# A nanobody against a DjlA N-terminal domain

The surface we are looking at is mostly helical, with a tryptophan and some aliphatic side chains set among charged ones. It belongs to a co-chaperone DjlA N-terminal domain-containing protein from a Planctomycetaceae bacterium, and our binder, a nanobody, covers it with its CDR loops and part of its framework.

Here is the target: MDKQQTVDYLVNIYAVIAADGEVERSETRVFEVIAREIGAGFFERKKAIEAYKESQATATLTGRWSEKVRNLEDMLFAAYCSGSLAPDEKEIIVTQARVLGIEKEQLTVIKTEAKQRFDALR

And here is the starting nanobody: QVQLQESGGGSVQAGGSLKLSCAASGRTVSSLYMGWFRQAPGQDREFVATITRRGGTIYADSVKGRFTISRDNAKNTGYLQMNSLKPEDTAVYYCAASEKRPYLLPGEVDYWGQGTQVTVSS

The two are predicted to dock like this:
């Protein structure tokens, strides 16, 4: 991914984390872990948070389909780490799945993988 | 430690079918995420399909409905059934395995096969 694609990726993660208005320390750590995994530096992370605070919306991803699917899984993972999958987080995720053309059966597989990733942390 | 060997590639006319096999040694296929990537000339490797440890399947949008990933744990072998083949499917197909998330970027794959050529003529 280029730098703008990386920023857009992280906007979507932060949108889930910030969905209820407050971002807790545990949610900040999840954001940083995801950012590190995709090779995002401090600038990309800061830019993503600023972009979300201005727009209050998810970003449209450009790039490979696999990167979009990974983004969706990371969004689900972040939602699980912030607590239960709250209705506003679920709406963001379902909307993103629709945009990506990901049907319910595949979304269920991705959701299961994210849940198991979360369960492995405890 | 894990070795992967693809077979079943070849040439076929558009609309035809091929079934790729990936024999694994060193570890059982049930302990790994298995998947397929492909690479056309001058392109990066792109994700095709993955099967999770629990048997859930995820497909790239470009192959969904035409390709089916499966595995046979008794034979320690994964498969990719490719139907309704198009010239755009022409590529070297790589079997891939990961201990983590095989539907991610190629850099997160732990084990690669040598590749098998698939050529679809119009």
């Amino acid at each position: 991914m280029d730098k703008q694609q990386t920023v857009d990726y992280l906007v979507n993660i932060y949108a889930v984390i910030a969905a209820d208005g407050e971002v807790e320390r545990s949610e900040t750590r999840v954001f940083e872990v995801i950012a590190r995994e995709i090779g995002a530096g401090f600038f990309e992370r800061k830019k993503a948070i600023e972009a979300y605070k201005e727009s209050q919306a998810t970003a449209t991803l450009t790039g490979r389909w696999s990167e979009k699917v990974r983004n969706l899984e990371d969004m689900l993972f972040a939602a699980y780490c912030s607590g239960s999958l709250a209705p506003d987080e679920k709406e963001i995720i379902v909307t993103q799945a629709r945009v990506l053309g990901i049907e319910k059966e595949q979304l269920t597989v991705i959701k299961t993988e994210a849940k198991q990733r979360f369960d492995a942390l405890r | 430690q894990v070795q992967l060997q693809e077979s079943g590639g070849g040439s076929v006319q558009a609309g035809g079918s091929l079934k790729l096999s990936c024999a694994a040694s060193g570890r059982t296929v049930s302990s790994l995420y298995m998947g397929w990537f492909r690479q056309a000339p001058g392109q990066d490797r792109e994700f095709v399909a993955t099967i999770t440890r629990r048997g859930g399947t995820i497909y790239a949008d470009s192959v969904k409905g035409r390709f089916t990933i499966s595995r046979d744990n008794a034979k320690n072998t994964g498969y990719l059934q490719m139907n309704s083949l198009k010239p755009e499917d022409t590529a070297v197909y790589y079997c891939a395995a990961s201990e983590k998330r095989p539907y991610l970027l190629p850099g997160e794959v732990d084990y690669w096969g040598q590749g098998t050529q698939v050529t679809v003529s119009s």

Every structure and change in binding that follows is a computer's prediction, with no experimental observation behind it. Residues are numbered sequentially along each chain, without an antibody numbering scheme. We compare each mutant with the current lead, initially the starting nanobody.

## Arg54 to glutamate, Ile58 to arginine

We begin in CDR2, with glutamate in place of Arg54 and arginine in place of Ile58. Arg54 hydrogen-bonds to the target's Gln116, while Ile58 rests against its Trp65 and Val109.

The mutant badly underperforms in silico, with no reliable binding arrangement. Putting a charge on a hydrophobic patch is plausibly costly, but either swap could be responsible.

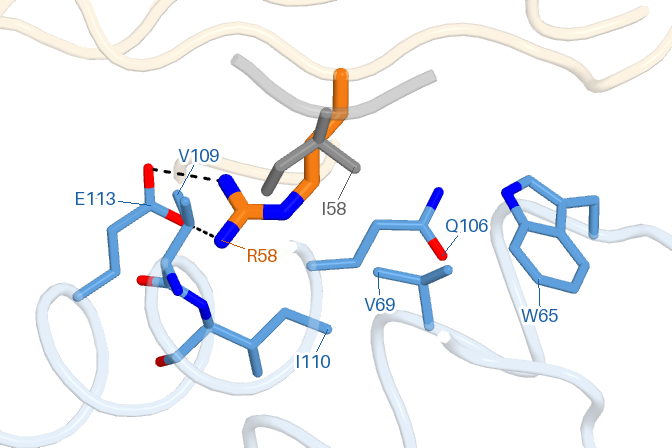
Arginine in place of Ile58 near Trp65, Val109 and Ile110, with the old side chain gray, the new one orange and target residues blue. In every panel, a dashed line is a polar contact in that particular model; some don't hold up in repeat predictions, and the text doesn't count them.

## Leu104 to histidine

In CDR3, we try histidine in place of Leu104, which lies against the target's Arg70.

Predicted affinity hardly moves, and we keep leucine. Histidine only grazes the target's Ser66, suggesting that leucine's contact is dispensable at this stage.

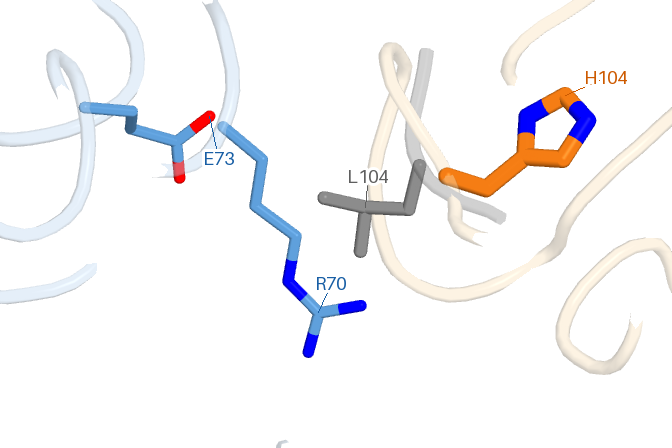
Histidine in place of Leu104, beside the target's Arg70 and Glu73.

## Tyr59 to histidine

Now take histidine in place of Tyr59, a CDR2 residue with a backbone hydrogen bond to the target's Gln106.

The calculation favors this mutant, which becomes the current lead. The same bond remains, so the contacts leave the gain unexplained.

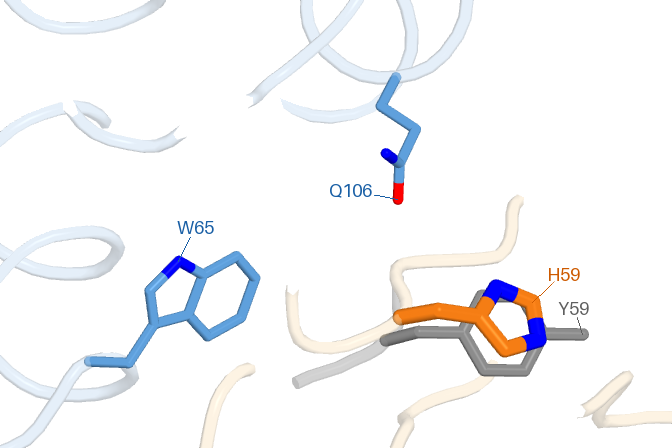
Histidine in place of Tyr59, with the target's Trp65 and Gln106.

## Arg54 to glutamine, Ile58 to methionine

This mutant has glutamine in place of Arg54 and methionine in place of Ile58. In the current lead, Arg54 leans on the target's Gln116, and Ile58 meets its Trp65, Val109 and Ile110.

Predicted affinity falls sharply. Glutamine hydrogen-bonds to Gln116, but methionine retains only Ile110. Thinner hydrophobic packing is a likely cause, though the swaps are not tested separately.

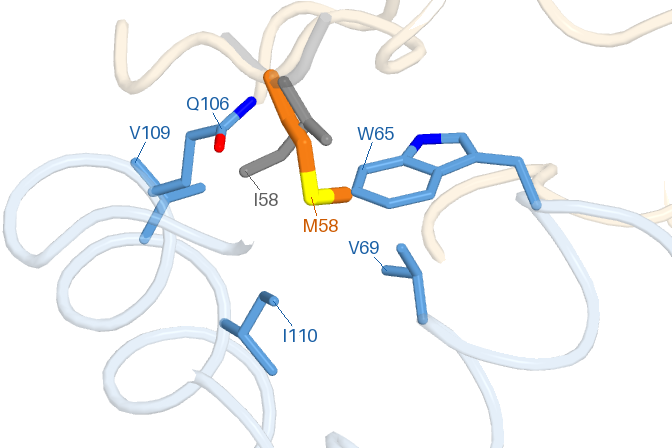
Methionine in place of Ile58, near the target's Trp65, Val109 and Ile110.

## Gly56 to methionine, Arg101 to aspartate

Next come methionine in place of Gly56 in CDR2 and aspartate in place of Arg101 in CDR3. The glycine skims the target's Val109. The arginine forms salt bridges with the target's Glu37 and Asp74, despite sitting near its positive Arg70 and Arg117.

The pair is strongly disfavored by the calculation, which cannot dock the mutant convincingly. Aspartate could repel the former salt-bridge partners, and methionine may not fit.

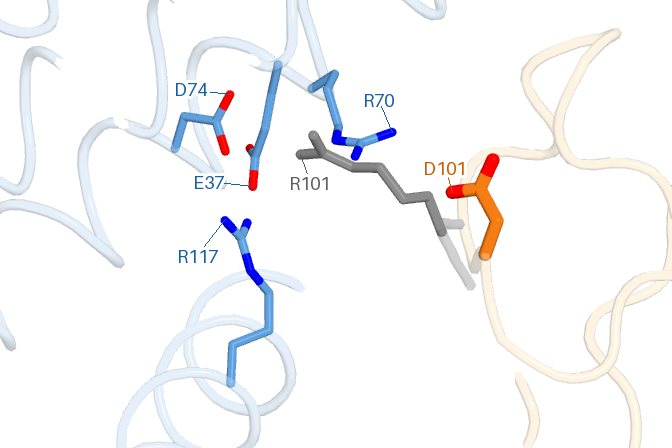
Aspartate in place of Arg101, among the target's Glu37, Arg70, Asp74 and Arg117.

## Gly56 to threonine, Leu104 to methionine

Here we have threonine in place of Gly56 and methionine in place of Leu104. The old residues brush the target's Val109 and Ser66, respectively.

This combination is expected to reduce affinity greatly, and its placement is uncertain. Since position 104 tolerates histidine, suspicion falls on losing the glycine.

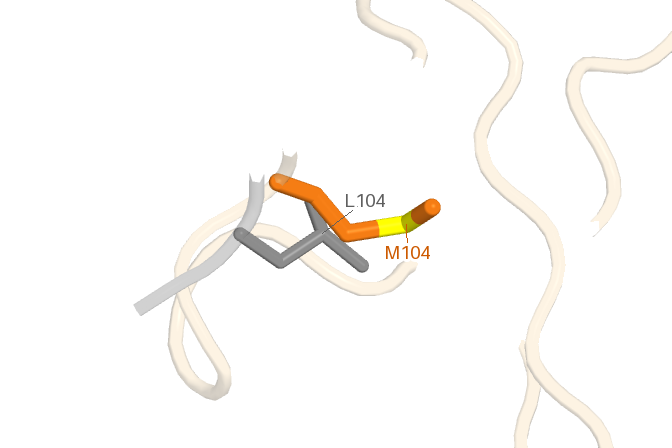
Methionine in place of Leu104, with no target residue close enough to draw.

## Thr52 to phenylalanine

Consider phenylalanine in place of Thr52, the CDR2 residue nestled against the target's Glu113.

Predicted affinity drops steeply, and no dependable complex emerges. The ring is probably too large for the space threonine occupies.

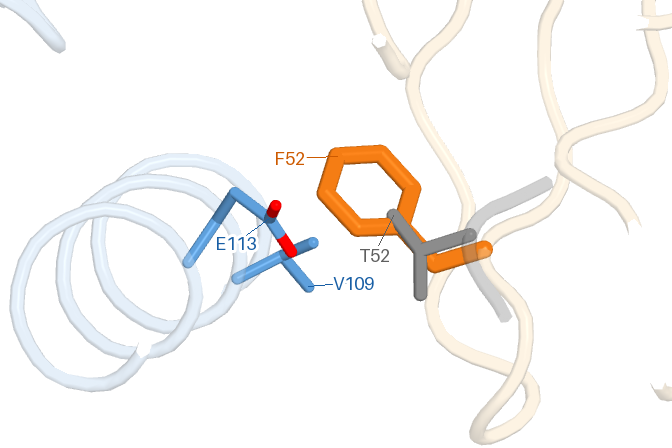
Phenylalanine in place of Thr52, by the target's Val109 and Glu113.

## Gly56 to alanine

Alanine in place of Gly56 adds just a methyl group where the binder skims the target's Val109.

The calculation heavily disfavors it and finds no trustworthy binding mode. This isolates the position: perhaps there is no room, or the loop needs a backbone shape that only glycine adopts easily.

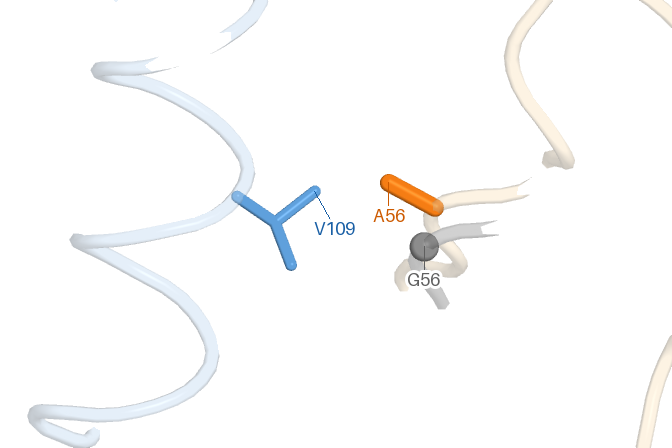
Alanine in place of Gly56, next to the target's Val109.

## Thr52 to serine

Serine in place of Thr52 keeps the hydroxyl and removes a methyl from the side chain lying against the target's Glu113.

This mutant underperforms in silico by a wide margin. Serine scarcely reaches Glu113, so the position seems to need enough bulk to fill it, without excess.

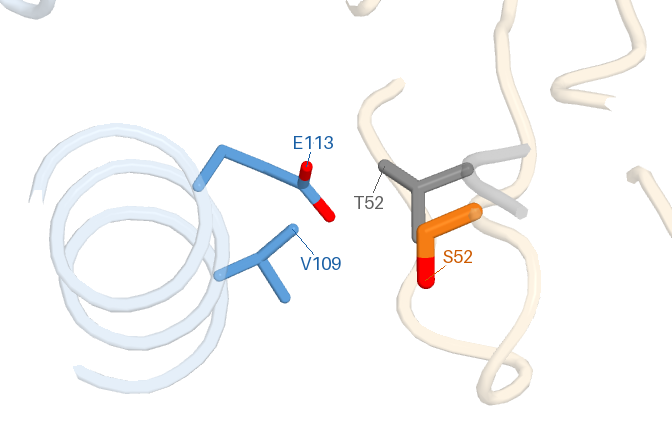
Serine in place of Thr52, with the target's Val109 and Glu113.

## Pro102 to leucine

Back in CDR3, we put leucine in place of Pro102, which has only glancing contact with the target's Glu73 and Glu113.

Predicted affinity rises, and this becomes the current lead. Leucine settles against Glu113, and its backbone hydrogen-bonds to the target's Arg70. Its longer reach and freer backbone may allow these contacts, which apparently outweigh the lost salt bridge between the binder's Arg101 and the target's Asp74.

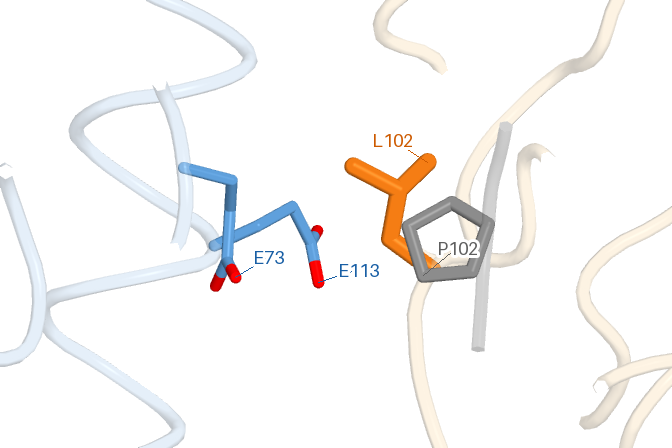
Leucine in place of Pro102, near the target's Glu73 and Glu113.

## Gly56 to tyrosine

With tyrosine in place of Gly56, we bring a ring to that faint contact with the target's Val109.

The swap is expected to reduce affinity severely, and the binder's position is unresolved. As with alanine, crowding or backbone strain could explain it.

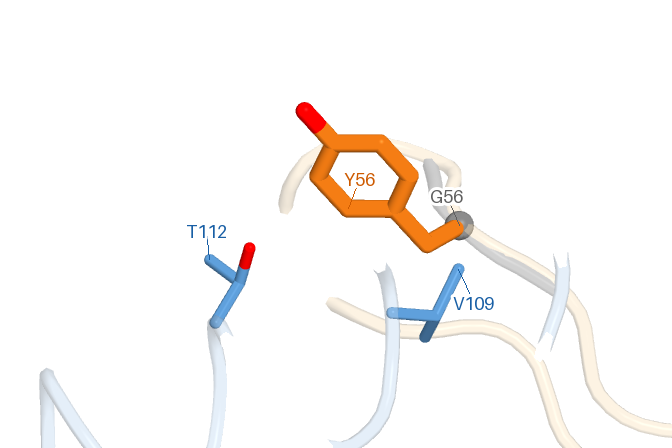
Tyrosine in place of Gly56, laid onto the earlier design's pose beside the target's Val109 and Thr112.

## Glu108 to arginine

Arginine in place of Glu108 reverses the charge of a CDR3 residue that forms a salt bridge with the target's Arg70.

Down goes predicted affinity, a long way, with no credible docking. Attraction has presumably become repulsion.

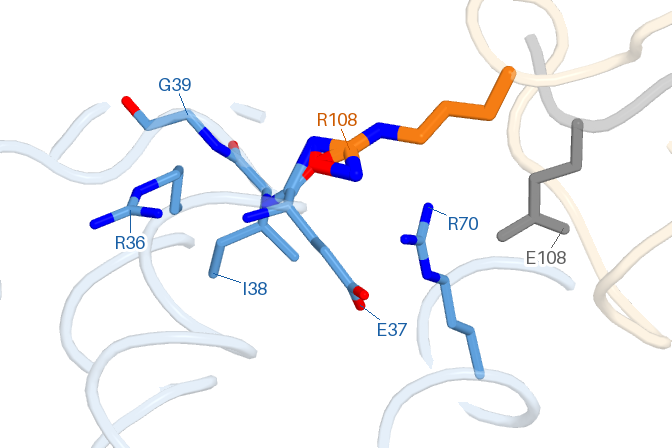
Arginine in place of Glu108, with the target's Arg36, Glu37 and Arg70.

## Thr52 to tyrosine

Now we try tyrosine in place of Thr52, again at the contact with the target's Glu113.

The mutant is strongly disfavored by the calculation and finds no well-defined seat. A hydroxyl on the ring evidently cannot make up for what looks like too much bulk.

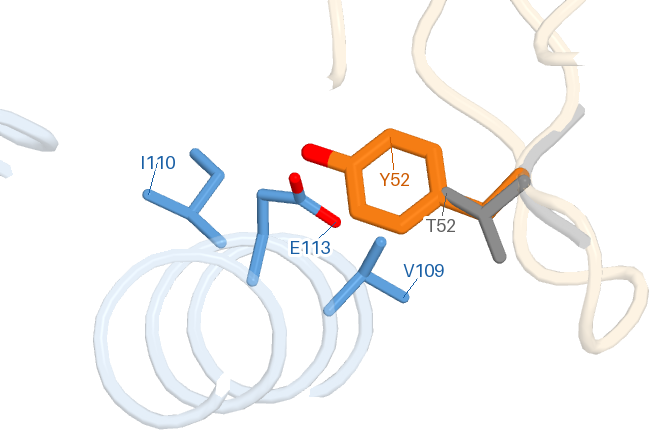
Tyrosine in place of Thr52, near the target's Val109, Ile110 and Glu113.

## Pro106 to tyrosine

This time it is tyrosine in place of Pro106, a CDR3 residue without any lasting target contact.

Predicted affinity falls substantially. Tyrosine makes no lasting contact either, and the binder's Ile58 even picks up the target's Trp65. The contacts don't account for the loss; proline may be holding the loop in shape.

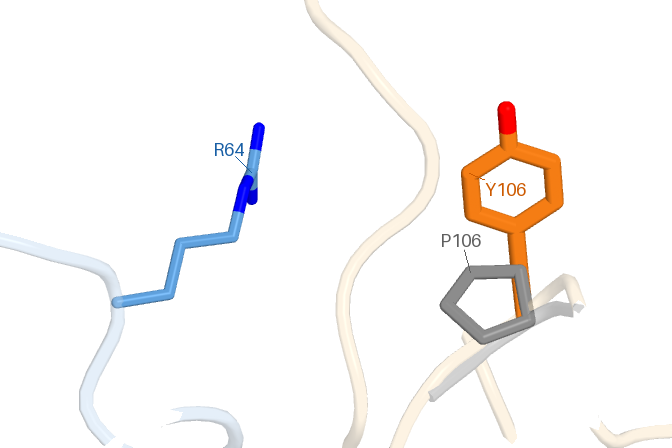
Tyrosine in place of Pro106, with the target's Arg64.

## Thr52 to histidine, Gly56 to leucine

We pair histidine in place of Thr52 with leucine in place of Gly56. Threonine lies against the target's Glu113, and glycine just reaches its Val109.

In silico, the mutant underperforms badly and cannot be placed with assurance. Earlier single swaps suggest that either enlargement could be enough.

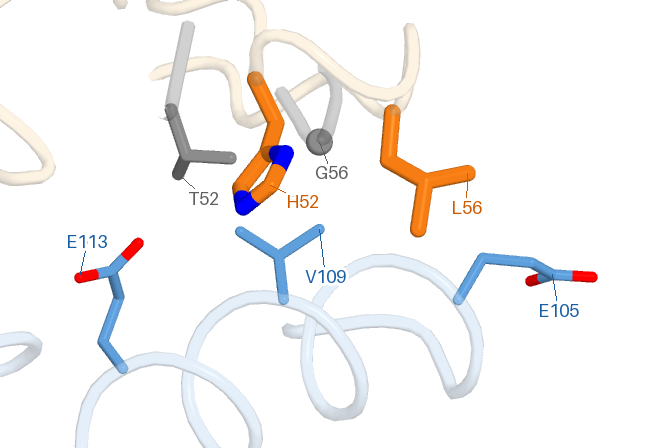
Histidine in place of Thr52 and leucine in place of Gly56, by the target's Glu105, Val109 and Glu113.

## Thr52 to valine, Tyr103 to phenylalanine

Valine in place of Thr52 comes with phenylalanine in place of Tyr103 in CDR3. The threonine rests on the target's Glu113, and the tyrosine grazes its Arg70.

Together they are expected to enhance affinity, and we carry both into the current lead. Valine contacts Val109 as well as Glu113, phenylalanine still only grazes Arg70, and the binder's Leu105 now presses against that arginine. Valine offers threonine's shape with a more hydrophobic surface, a plausible fit, though neither swap alone can claim the gain.

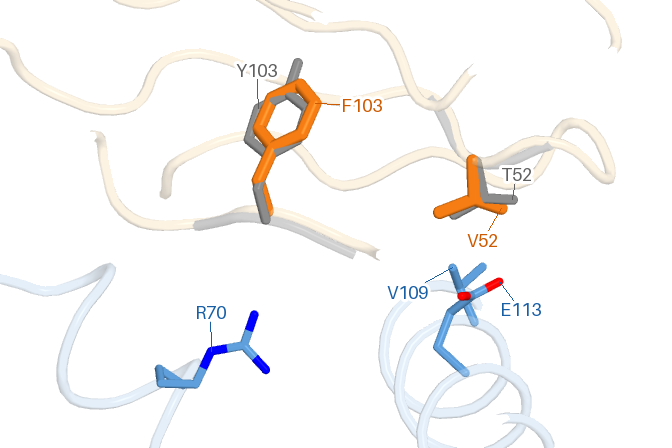
Valine in place of Thr52 and phenylalanine in place of Tyr103, with the target's Arg70, Val109 and Glu113.

## Tyr33 to aspartate, Phe103 to tyrosine

Here we put aspartate in place of Tyr33 in CDR1, and tyrosine back in place of Phe103. Tyr33 both hydrogen-bonds to and lies along the target's Glu113; Phe103 brushes its Arg70.

The calculation disfavors the mutant. Aspartate sets a negative charge near Glu113, while the contact at 103 is unchanged. The binder's Arg54 regains its hold on the target's Gln116, but that seemingly cannot offset the repulsion and the missing ring. The swap at 103 may contribute too.

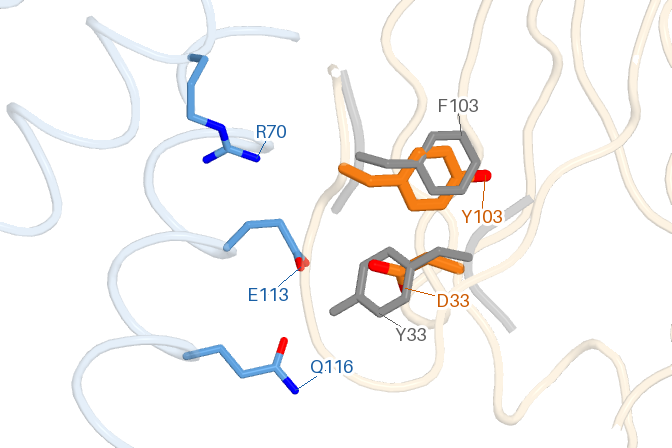
Aspartate in place of Tyr33 and tyrosine in place of Phe103, with the target's Arg70, Glu113 and Gln116.

## Ile58 to threonine, Leu104 to glutamate

Take threonine in place of Ile58 and glutamate in place of Leu104. Isoleucine sits against the target's Val109 and Ile110, and leucine now against its Val69 and Arg70.

Predicted affinity plunges, leaving no convincing complex. Both swaps make a hydrophobic contact polar, and either could be the cause.

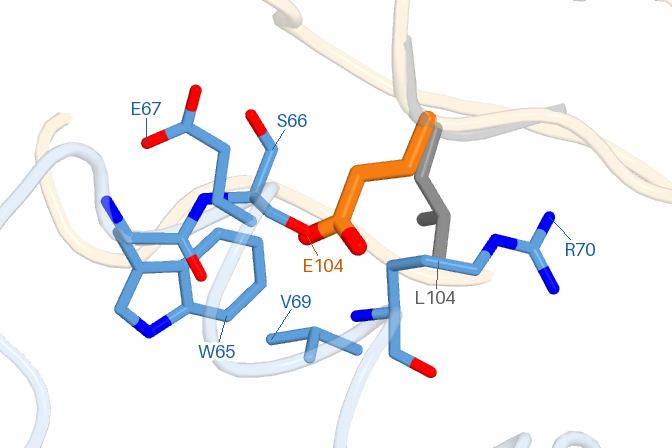
Glutamate in place of Leu104, laid onto the earlier design's pose near the target's Glu67, Val69 and Arg70.

## What this target wants

The best design overall carries Val52, His59, Leu102 and Phe103. It far outperforms the start in silico, with a confidently predicted interface.

Its sequence is: QVQLQESGGGSVQAGGSLKLSCAASGRTVSSLYMGWFRQAPGQDREFVATIVRRGGTIHADSVKGRFTISRDNAKNTGYLQMNSLKPEDTAVYYCAASEKRLFLLPGEVDYWGQGTQVTVSS

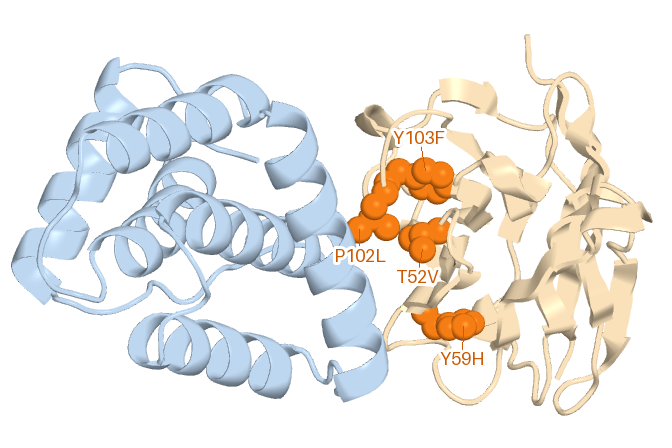
The final complex, with the target pale blue, the binder pale orange and side chains that differ from the start as orange spheres.

The predictions favor close, largely hydrophobic packing around the target's Val109, Ile110 and Glu113. The binder supplies a compact branched residue at 52, isoleucine at 58, leucine at 102 and a hydrogen-bonding tyrosine at 33. Histidine is preferred at 59, where the bond to the target's Gln106 uses the backbone.

At the target's Arg70, the predictions favor a negative partner at binder position 108, alongside the backbone bond from Leu102 and packing from Leu104 and Leu105. The framework's Phe47, Ala60 and Asp61 cover the target's Trp65, and its Lys64 pairs with the target's Glu103, though no mutant probes these positions.

They argue against replacing the binder's Gly56 or putting tyrosine at 106, against rings or serine at 52, and against a positive charge at 108. With less certainty, because those swaps come in pairs, they also discourage aspartate at 33 or 101 and giving up Ile58.